Interviewer: Which two sequences are we starting from?

Designer: The target is the protein Syd from Celerinatantimonas, possibly just one domain of it. The binder is a minibinder of 63 residues.
Target, Syd: MILMNEQQNTVDALDQLISQAEQYWQQVGYPQVEYDAQWPSPCQCSDVVHNRVYWHPVLREKPLDLSATEDALDLSFHPSVKVFYSRYYSETMIVRFNQQKFALVQVWNDDDGVRLQENLIAHILMKRRLKHPETLFIASAEDEMQIVSVVNQTGEVILETLGKKQDKLLASSLGEFLSQLKVTS
Binder, starting design: LKDEFLKVLLKLLYRKSSIFFKILLQSFIVLENHLKKNTDFDEVDEELEDFFDEFFELIEKLK

The two are predicted to dock like this:
């Protein structure tokens, strides 16, 4: 089945993107975030200094389970998106696709995973009420109304404007999209 | 019902919330504008309430 190949292609592309990020950060220094003792993550990898902590992506021992969200929506999510959200813990990753900068959504900790699921539900319900094709967001753009999403039925990656049916195809699959990204700052 | 939605929005203001807050808030604004343009005026509030009822019913299933 083509969907099983897309799952593995997404795993490979995501792992390669993370490897690219790690190699870059090993040369220039790991990224930092503001420390918050009430919002810990496995990604934190340093002592806290001046209320900041270094972090790096961490491969999860157990994948994030999105089945409760799928059951609530009565919707099977595209396997590529399940890989994208379930494989790592990470802070938001700033990337460039060609000339355009995106903020890739990732899951910082398990409570953040709950926030992700609530937002996926709201987004899908909005798409249904607009009678637009169901999409699963994966990144935000600099424009306040634009996001990058995966079309659930096809696995295609699009740049869409919230509330608008017209979109722009970015890649035929999430694995292809991820393979074209360059980590930036 | 609005108060419950505000509680969800307030949870999104907690660190890293700008991306999720953007997506959730913008989705609500988009839906409200769509309903105002494409639904009878006297039904807009009812349709929004139905949306919130459905949303909160579904997020309860995550618990």
């Amino acid at each position: 089945m083509i969907l099983m190949n897309e799952q593995q292609n997404t795993v490979d592309a995501l792992d390669q993107l993370i490897s690219q990020a790690e190699q870059y950060w090993q040369q220039v220094g790991y990224p930092q975030v503001e420390y918050d003792a009430q919002w810990p993550s496995p990604c934190q990898c340093s002592d806290v200094v001046h209320n900041r902590v270094y972090w790096h992506p961490v491969l999860r021992e157990k994948p994030l389970d999105l089945s409760a969200t799928e059951d609530a929506l009565d919707l099977s999510f595209h396997p590529s998106v399940k890989v994208f959200y379930s494989r790592y813990y990470s802070e938001t990753m700033i990337v460039r696709f060609n000339q355009q900068k995106f903020a890739l959504v990732q899951v910082w900790n398990d409570d953040d995973g709950v926030r992700l699921q609530e937002n996926l539900i709201a987004h899908i319900l909005m798409k249904r009420r607009l009678k637009h094709p169901e999409t699963l967001f994966i990144a935000s753009a600099e424009d306040e109304m634009q996001i990058v999403s995966v079309v659930n039925q096809t696995g295609e990656v699009i740049l869409e404007t919230l509330g608008k049916k017209q979109d722009k195809l970015l890649a035929s699959s999430l694995g292809e999209f991820l393979s074209q990204l360059k980590v930036t700052s | 019902l609005k108060d419950e939605f505000l509680k969800v929005l307030l949870k999104l203001l907690y660190r890293k919330s700008s991306i999720f807050f953007k997506i959730l808030l913008q989705s609500f604004i988009v839906l409200e504008n769509h309903l105002k343009k494409n639904t009878d005026f006297d039904e807009v509030d009812e349709e929004l309430e139905d949306f919130f009822d459905e949303f909160f019913e579904l997020i309860e299933k995550l618990k």

Interviewer: Where does the binder sit?

Designer: Mostly against target helices. Ile121, Ala122, Leu125 and Met126 of the target offer a greasy surface, flanked by the charged Arg115 and Arg129. Strand residues such as Ala103 and Phe137 add to it, as do loops around Met145 and Leu162. The binder meets all this mainly with its second and third helices. Both the structures and the verdicts on binding here are computed predictions; nobody has measured them.

Interviewer: The first trial is F51L, in the binder's third helix. What does the original residue do?

Designer: Phe51 lies against target Leu125 and Arg129. The replacement scores below the parent sequence, which therefore stays as it is. Leu51 still reaches the same two residues, so the contacts don't explain the drop. Losing the aromatic ring's bulk may be the cost.

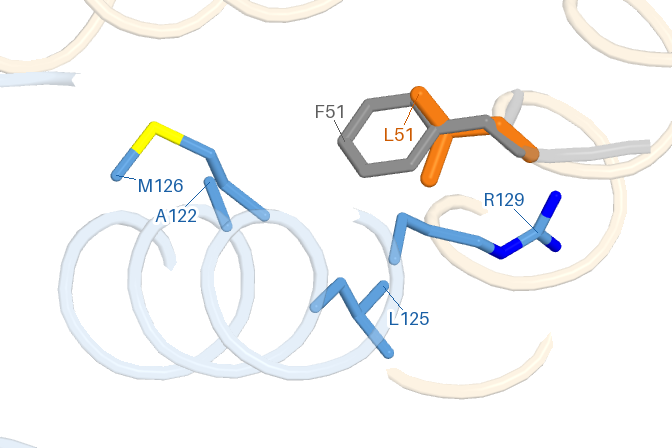
F51L beside target residues Leu125 and Arg129, with the old side chain in gray, the new one in orange and the target in blue. Here and below, any dashes link polar atoms that lie close in one sampled model; the text counts only contacts that most of the models share.

Interviewer: Next come K16N, in a loop, and L62Y, near the end of helix 3. What is there beforehand?

Designer: Lys16 only grazes target Arg115, while Leu62 nestles among Ala68, Thr69, Gln117 and Ile121. Together the replacements are predicted to weaken binding, and the parent sequence is kept. Tyr62 holds on to Ala68 and Gln117 but loses Thr69 and Ile121, and Asn16 has just a faint contact with Glu34. Tyrosine's larger, more polar side chain may suit this pocket poorly, though the pair can't be separated.

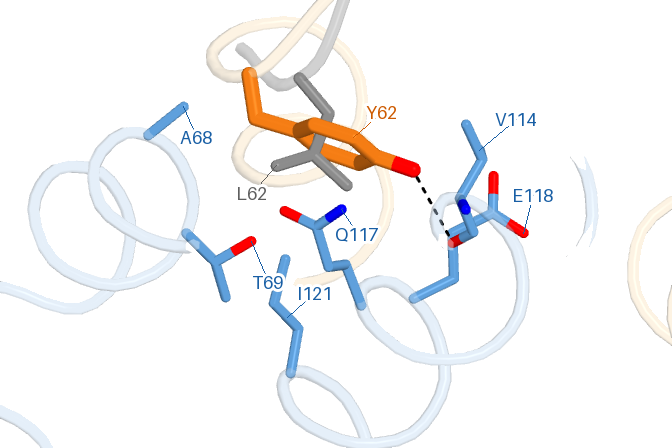
L62Y near target residues Ala68, Thr69, Gln117 and Ile121.

Interviewer: What about K16R, F51L and L62F in one trial?

Designer: The old contacts are those already described: Lys16 at the edge by Arg115, Phe51 on Leu125 and Arg129, Leu62 in its pocket. This combination is predicted to be very harmful, scoring far below the parent sequence, which remains in place. Yet contacts increase. Arg16 pairs with target Glu91 and touches Trp39 and Trp108, though its positive charge also sits close to Arg115. Phe62 keeps all of Leu62's neighbors and adds Glu118. That like-charge clash may contribute, but the contacts don't account for so large a fall.

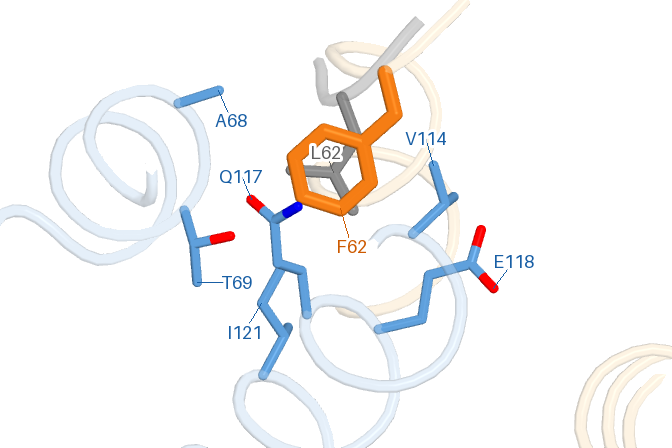
L62F among target residues Ala68, Thr69, Gln117, Glu118 and Ile121.

Interviewer: Now L12F in helix 1, K16R again, and E54M in helix 3. What do they replace?

Designer: Leu12 rests on target Arg115, Lys16 skims the same residue, and Glu54 touches Leu125 while forming a salt bridge with Arg129. The trial is predicted to be harmless: it scores about level with the parent sequence and isn't carried forward. Phe12 and Arg16 stay near Arg115. Met54 keeps Leu125 but gives up the salt bridge, perhaps offset by its nonpolar character against that leucine.

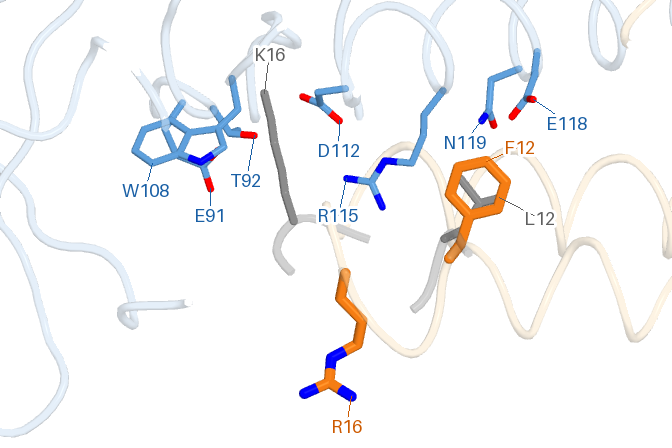
L12F and K16R around target residues Arg115 and Glu118.

Interviewer: S17H and F20Y are tried together. Where do those residues sit?

Designer: Ser17, in the loop before helix 2, makes slight contact with target Arg115. Phe20, in helix 2, is more deeply engaged, touching Val105, Arg115, Leu116, Asn119 and Phe137. Predicted binding hardly moves, so the parent sequence stands. His17 is as peripheral as the serine, and Tyr20 retains every one of the phenylalanine's contacts. Tyrosine keeps the aromatic ring, which probably explains the tolerance.

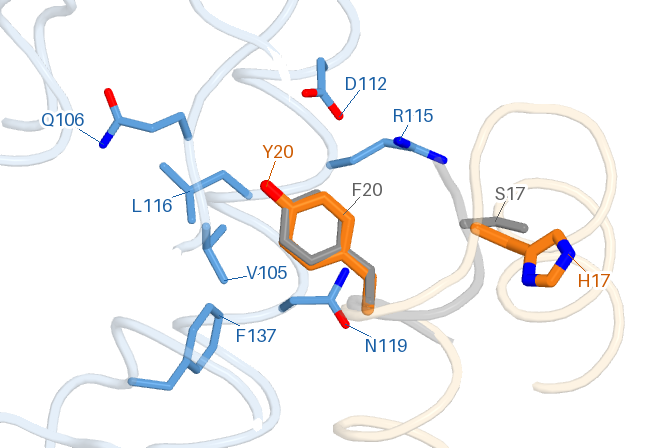
F20Y and S17H near target residues Val105, Arg115, Leu116, Asn119 and Phe137.

Interviewer: Then Y14W, in a loop, with D50N in helix 3. What is at stake?

Designer: Tyr14 touches target Asp36 and hydrogen-bonds to it, while Asp50 uses its backbone to hydrogen-bond to Arg129. The outcome is no clear change from the parent sequence, which is retained. Trp14 drops Asp36 for a weak brush with Gln38, and Asn50 is left only loosely near Arg129. Apparently neither lost hydrogen bond matters much in the prediction, perhaps because both are polar contacts that water can replace.

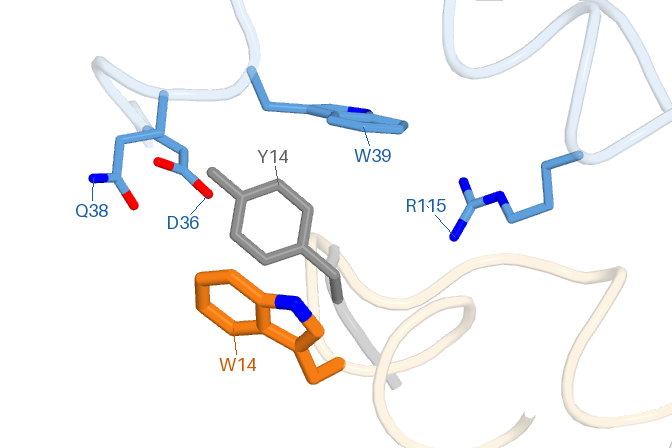
Y14W near target residues Asp36 and Gln38.

Interviewer: Three replacements in helix 3 follow: E47M, E54Q and L58V. What do the originals contribute?

Designer: Glu47 and Glu54 each form a salt bridge with target Arg129, and Glu54 also touches Leu125. Leu58 fits against Ala72, Ile121 and Leu125. Together the changes are predicted to weaken binding, and the parent sequence is unchanged. Met47 has little hold on Arg129, Gln54 keeps only a hydrogen bond to it, and the shorter Val58 loses Leu125. Removing two negative charges facing an arginine is a plausible cause, but the trial can't isolate it.

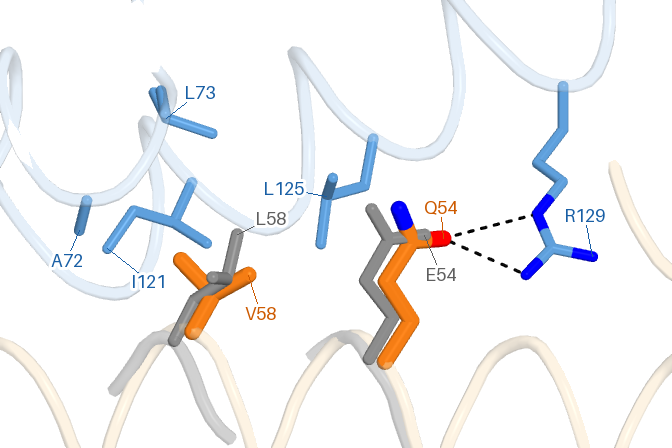
L58V and E54Q near target residues Ala72, Ile121, Leu125 and Arg129.

Interviewer: F20L stands alone. What happens at that helix 2 position?

Designer: Phe20 has the five target neighbors listed earlier, from Val105 to Phe137. Here the replacement scores above the parent sequence and is carried forward. Leu20 gives up Val105 but keeps Arg115, Leu116, Asn119 and Phe137, while the binder's Ile23 gains Ile147. The contact list hardly explains the gain; a smaller nonpolar side chain may simply fit with less crowding.

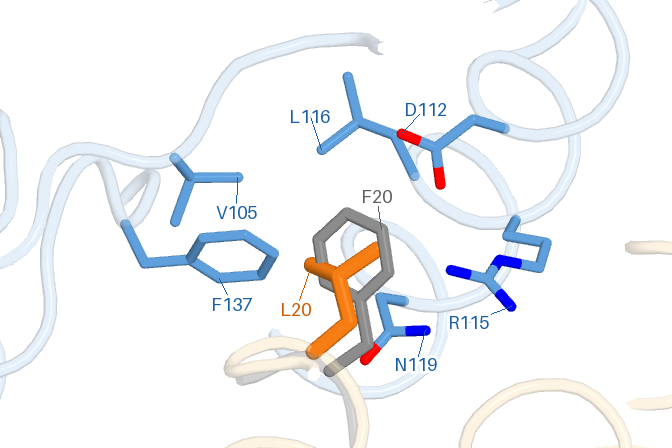
F20L among target residues Arg115, Leu116, Asn119 and Phe137.

Interviewer: With Leu20 in the parent sequence, H34F is tried at the end of helix 2. What does the histidine touch?

Designer: Just one target residue, Leu130. The replacement is predicted to be harmless, neither clearly better nor worse, and it is not adopted. Phe34 meets the same leucine, and the binder's Arg15 picks up a salt bridge with Asp36. Trading one ring for another at a site with a single neighbor probably changes little.

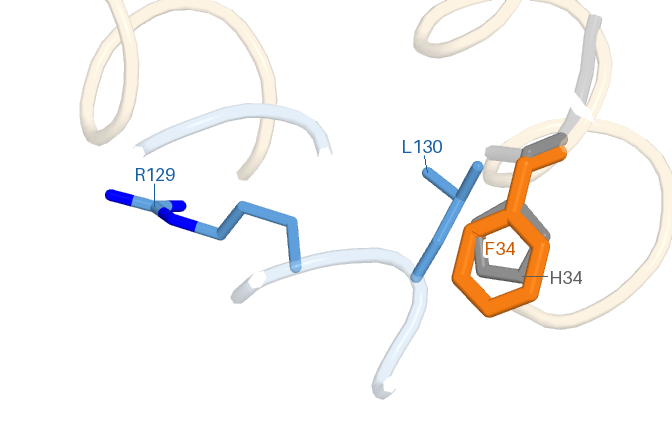
H34F beside target residue Leu130.

Interviewer: Next, L20E, V30T and I59L together. What are the old contacts?

Designer: Leu20 has the neighbors it gained in F20L. Val30, also in helix 2, touches target Met126, Leu162 and Gly163, and Ile59 in helix 3 touches Glu118 and Ile121. As a set, these replacements are predicted to be harmful, and the parent sequence survives. Glu20 forms a salt bridge with Arg115 but loses Leu116 and Phe137 and lies near the like-charged Asp112. Thr30 keeps only Leu162, and Leu59 only Glu118. A charge in a largely nonpolar spot is one likely reason, not a proven one.

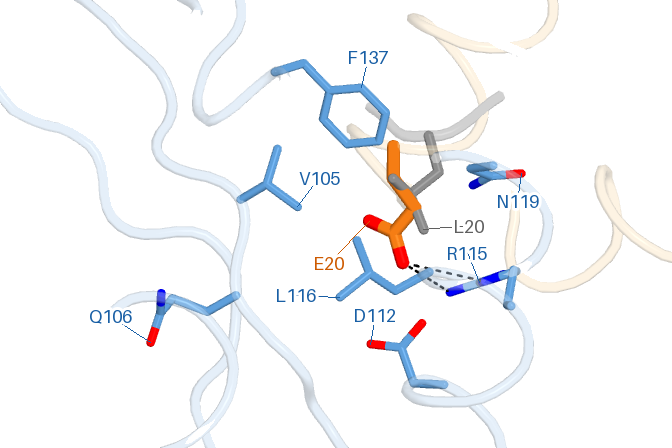
L20E near target residues Asp112, Arg115, Leu116, Asn119 and Phe137.

Interviewer: L12F returns, now with Q26K and V30T. What do Leu12, Gln26 and Val30 do in the parent sequence?

Designer: Leu12 sits on target Arg115, Gln26 on Met145 and Leu162, and Val30 on Met126, Leu162 and Gly163. The trio is predicted to strengthen binding and becomes the new parent sequence. Lys26 hydrogen-bonds to Ser140 and to the backbone of Glu144 and Gln146, while keeping its old neighbors. Thr30 retains Met126 and Leu162, and Phe12 makes only light contact. Lysine's positive charge near Glu144 may help, but the credit belongs to the set.

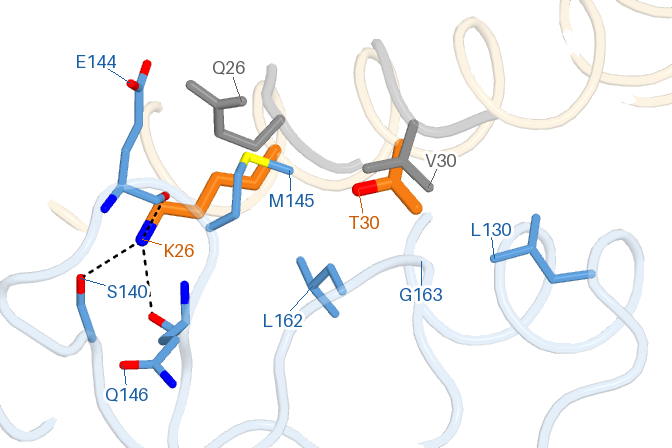
Q26K and V30T near target residues Ser140, Glu144, Met145, Gln146 and Leu162.

Interviewer: H34F is tested again on this updated parent sequence. Is the setting any different?

Designer: Not locally: His34 still rests on target Leu130. Once more the prediction shows no meaningful change, and histidine stays. Phe34 again keeps Leu130, and the binder's Arg15 gains Trp39 and Arg115. The position seems tolerant of either ring.

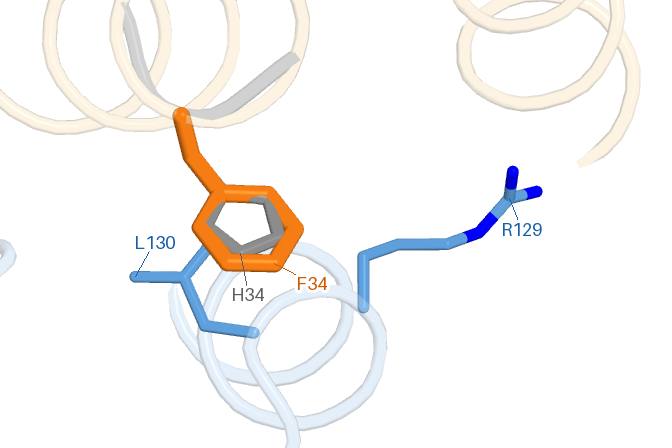
H34F beside target residue Leu130, in the updated parent sequence.

Interviewer: Y14R, L31V and L62V come as a group. What do they replace?

Designer: Tyr14 now has only a marginal contact with target Arg115. Leu31, in helix 2, lies on Arg129, and Leu62 occupies its pocket of Ala68, Thr69, Gln117 and Ile121. The group scores about even with the parent sequence, so it is left out. Arg14 is equally marginal, near Asp36; Val31 shifts to Met126; Val62 keeps all four pocket contacts. Valine remains compact and nonpolar, which probably suits that pocket.

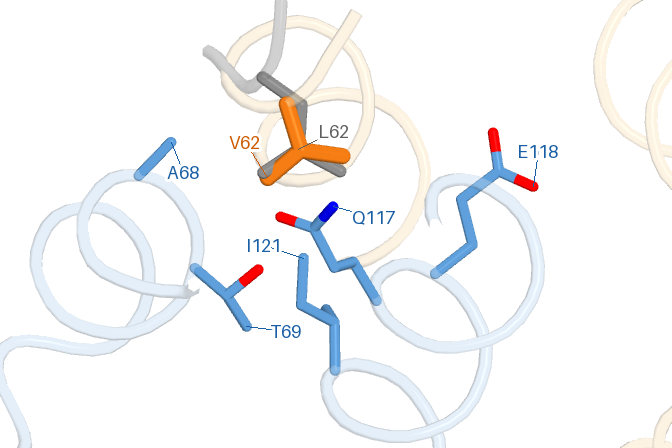
L62V among target residues Ala68, Thr69, Gln117 and Ile121.

Interviewer: Now F21N in helix 2 with I59A in helix 3. What do the originals offer?

Designer: Very little: Phe21 has no steady contact with the target, and Ile59 touches only Glu118. This pair is predicted to be helpful and joins the parent sequence. Asn21 hydrogen-bonds to target Arg115, and Ala59 has a slight contact with Ile121. Nearby, the binder's Tyr14 now hydrogen-bonds to Glu118 and Phe12 touches it, though Lys26 loses some of its hydrogen bonds. A polar side chain beside an arginine makes sense, but neither replacement can claim the gain alone.

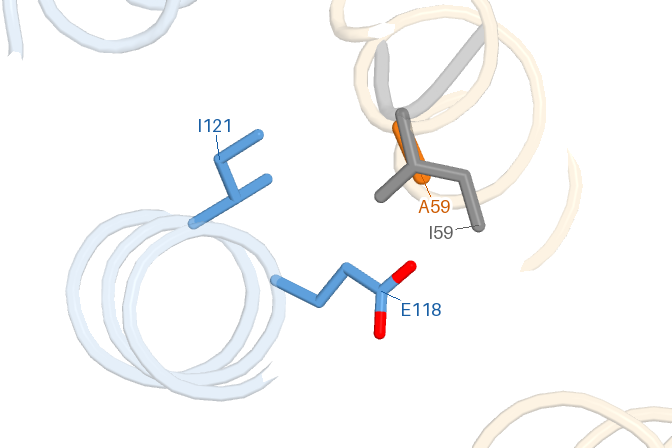
I59A near target residues Glu118 and Ile121.

Interviewer: What of I23T and L58K, in helices 2 and 3?

Designer: Ile23 rests on target Phe137, and Leu58 on Ala72, Ile121 and Leu125. The two together score below the parent sequence and are dropped. Thr23 still meets Phe137. Lys58 keeps its three neighbors and adds a hydrogen bond to the backbone of Ala72, but elsewhere Tyr14 loses Trp39 and Glu118, and Lys26 loses Met145. Putting more polar side chains against nonpolar residues may be the penalty.

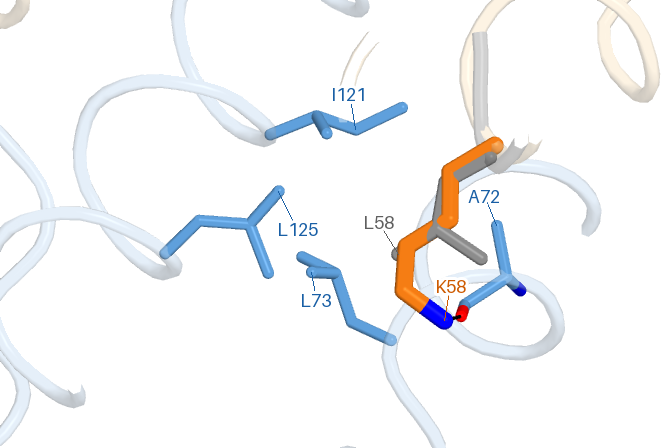
L58K near target residues Ala72, Ile121 and Leu125.

Interviewer: L58Q tests the same helix 3 position alone. How does that go?

Designer: The parent sequence has Leu58 on those same three target residues. This time the replacement is predicted to make no real difference, and leucine is kept. Gln58 holds Ala72 and Ile121 but loses Leu125. An uncharged polar side chain is apparently tolerable here, although it brings no predicted benefit.

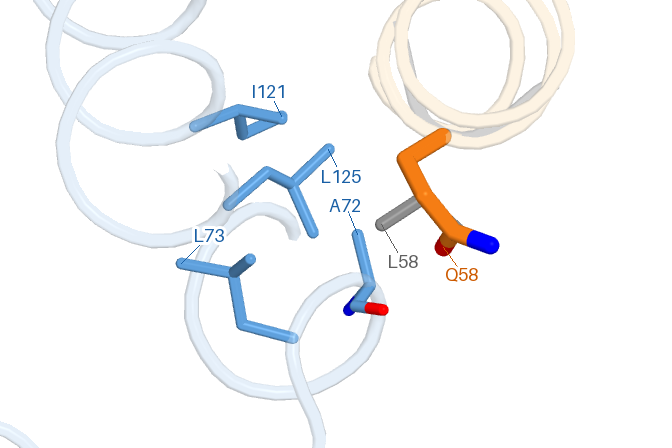
L58Q near target residues Ala72, Ile121 and Leu125.

Interviewer: And T30N, alone in helix 2?

Designer: Thr30 touches target Met126 and Leu162. Replacing it is predicted to weaken binding, so threonine remains. Asn30 loses Met126 and reaches Leu162 and Gly163 instead, while the binder's Ser27 lets go of Ala122. Asparagine is more polar than threonine and has no methyl group to offer methionine, a likely reason for the loss.

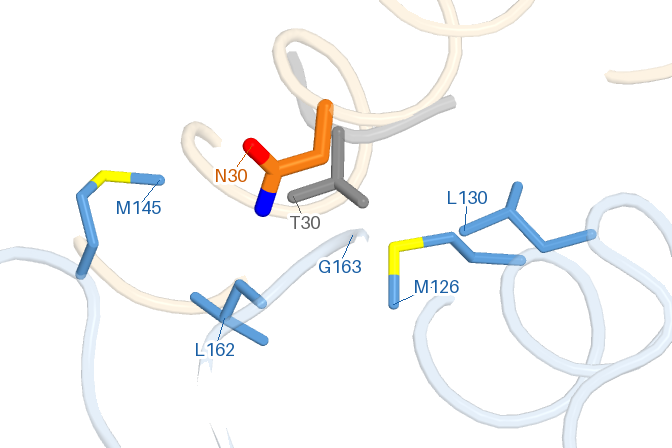
T30N near target residues Met126, Leu162 and Gly163.

Interviewer: T30K, L31Y and F55V are combined. What is there before?

Designer: Thr30 is as just described, Leu31 lies on target Arg129, and Phe55 in helix 3 covers Glu118, Ile121, Ala122 and Leu125. The combination is predicted to be harmful, and the parent sequence holds. Lys30 swaps Met126 for Met145, and Val55 loses Glu118 and Ile121. Tyr31 actually gains Met126 and Leu130. Phe55's lost bulk may outweigh that gain, though the trial doesn't separate the three.

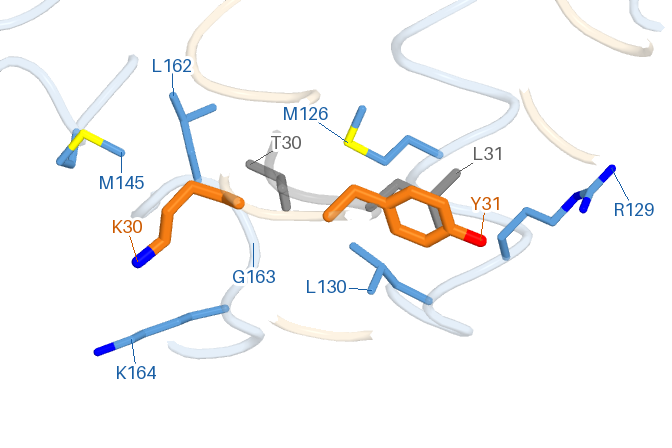
T30K and L31Y near target residues Met126, Arg129, Leu130, Met145 and Leu162.

Interviewer: So which sequence stands at the end?

Designer: The parent sequence left by F21N with I59A. It also carries F20L, L12F, Q26K and V30T, and it scores far above the starting design in the predictions.
Final design: LKDEFLKVLLKFLYRKSSILNKILLKSFITLENHLKKNTDFDEVDEELEDFFDEFFELAEKLK

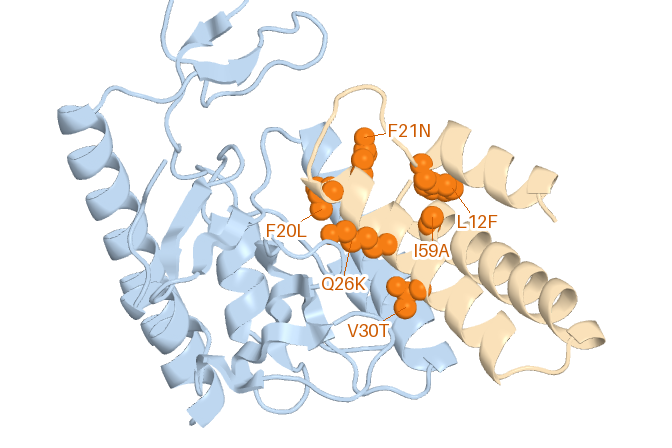
The whole final complex, with the target in pale blue, the binder in pale orange and the side chains that differ from the start as orange spheres.

Interviewer: What does this target want from a binder?

Designer: The predictions favor a nonpolar core. In helix 3, keep Phe51 and probably Phe55 against the target's Ile121, Ala122 and Leu125. Position 62 favors a compact nonpolar side chain, leucine or valine; both trials with an aromatic there score lower, though always in company. At 58, leucine is the safe choice: glutamine is tolerated, while valine and lysine appear only in losing sets.

In helix 2, leucine at 20 has the clearest support, since it wins alone. Tyrosine is tolerated there, and glutamate is best avoided. Threonine suits 30 better than asparagine, and lysine there is doubtful. Lysine at 26 and asparagine at 21 look useful near Glu144 and Arg115, but each arrives with other replacements.

Around the target's Arg129, keeping Glu47 and Glu54 is prudent rather than proven, because Met54 is harmless in one set. Positions 14 and 34 tolerate change, so they are poor places to seek gains. And more contacts don't guarantee better predicted binding: the steepest drop comes with several new ones.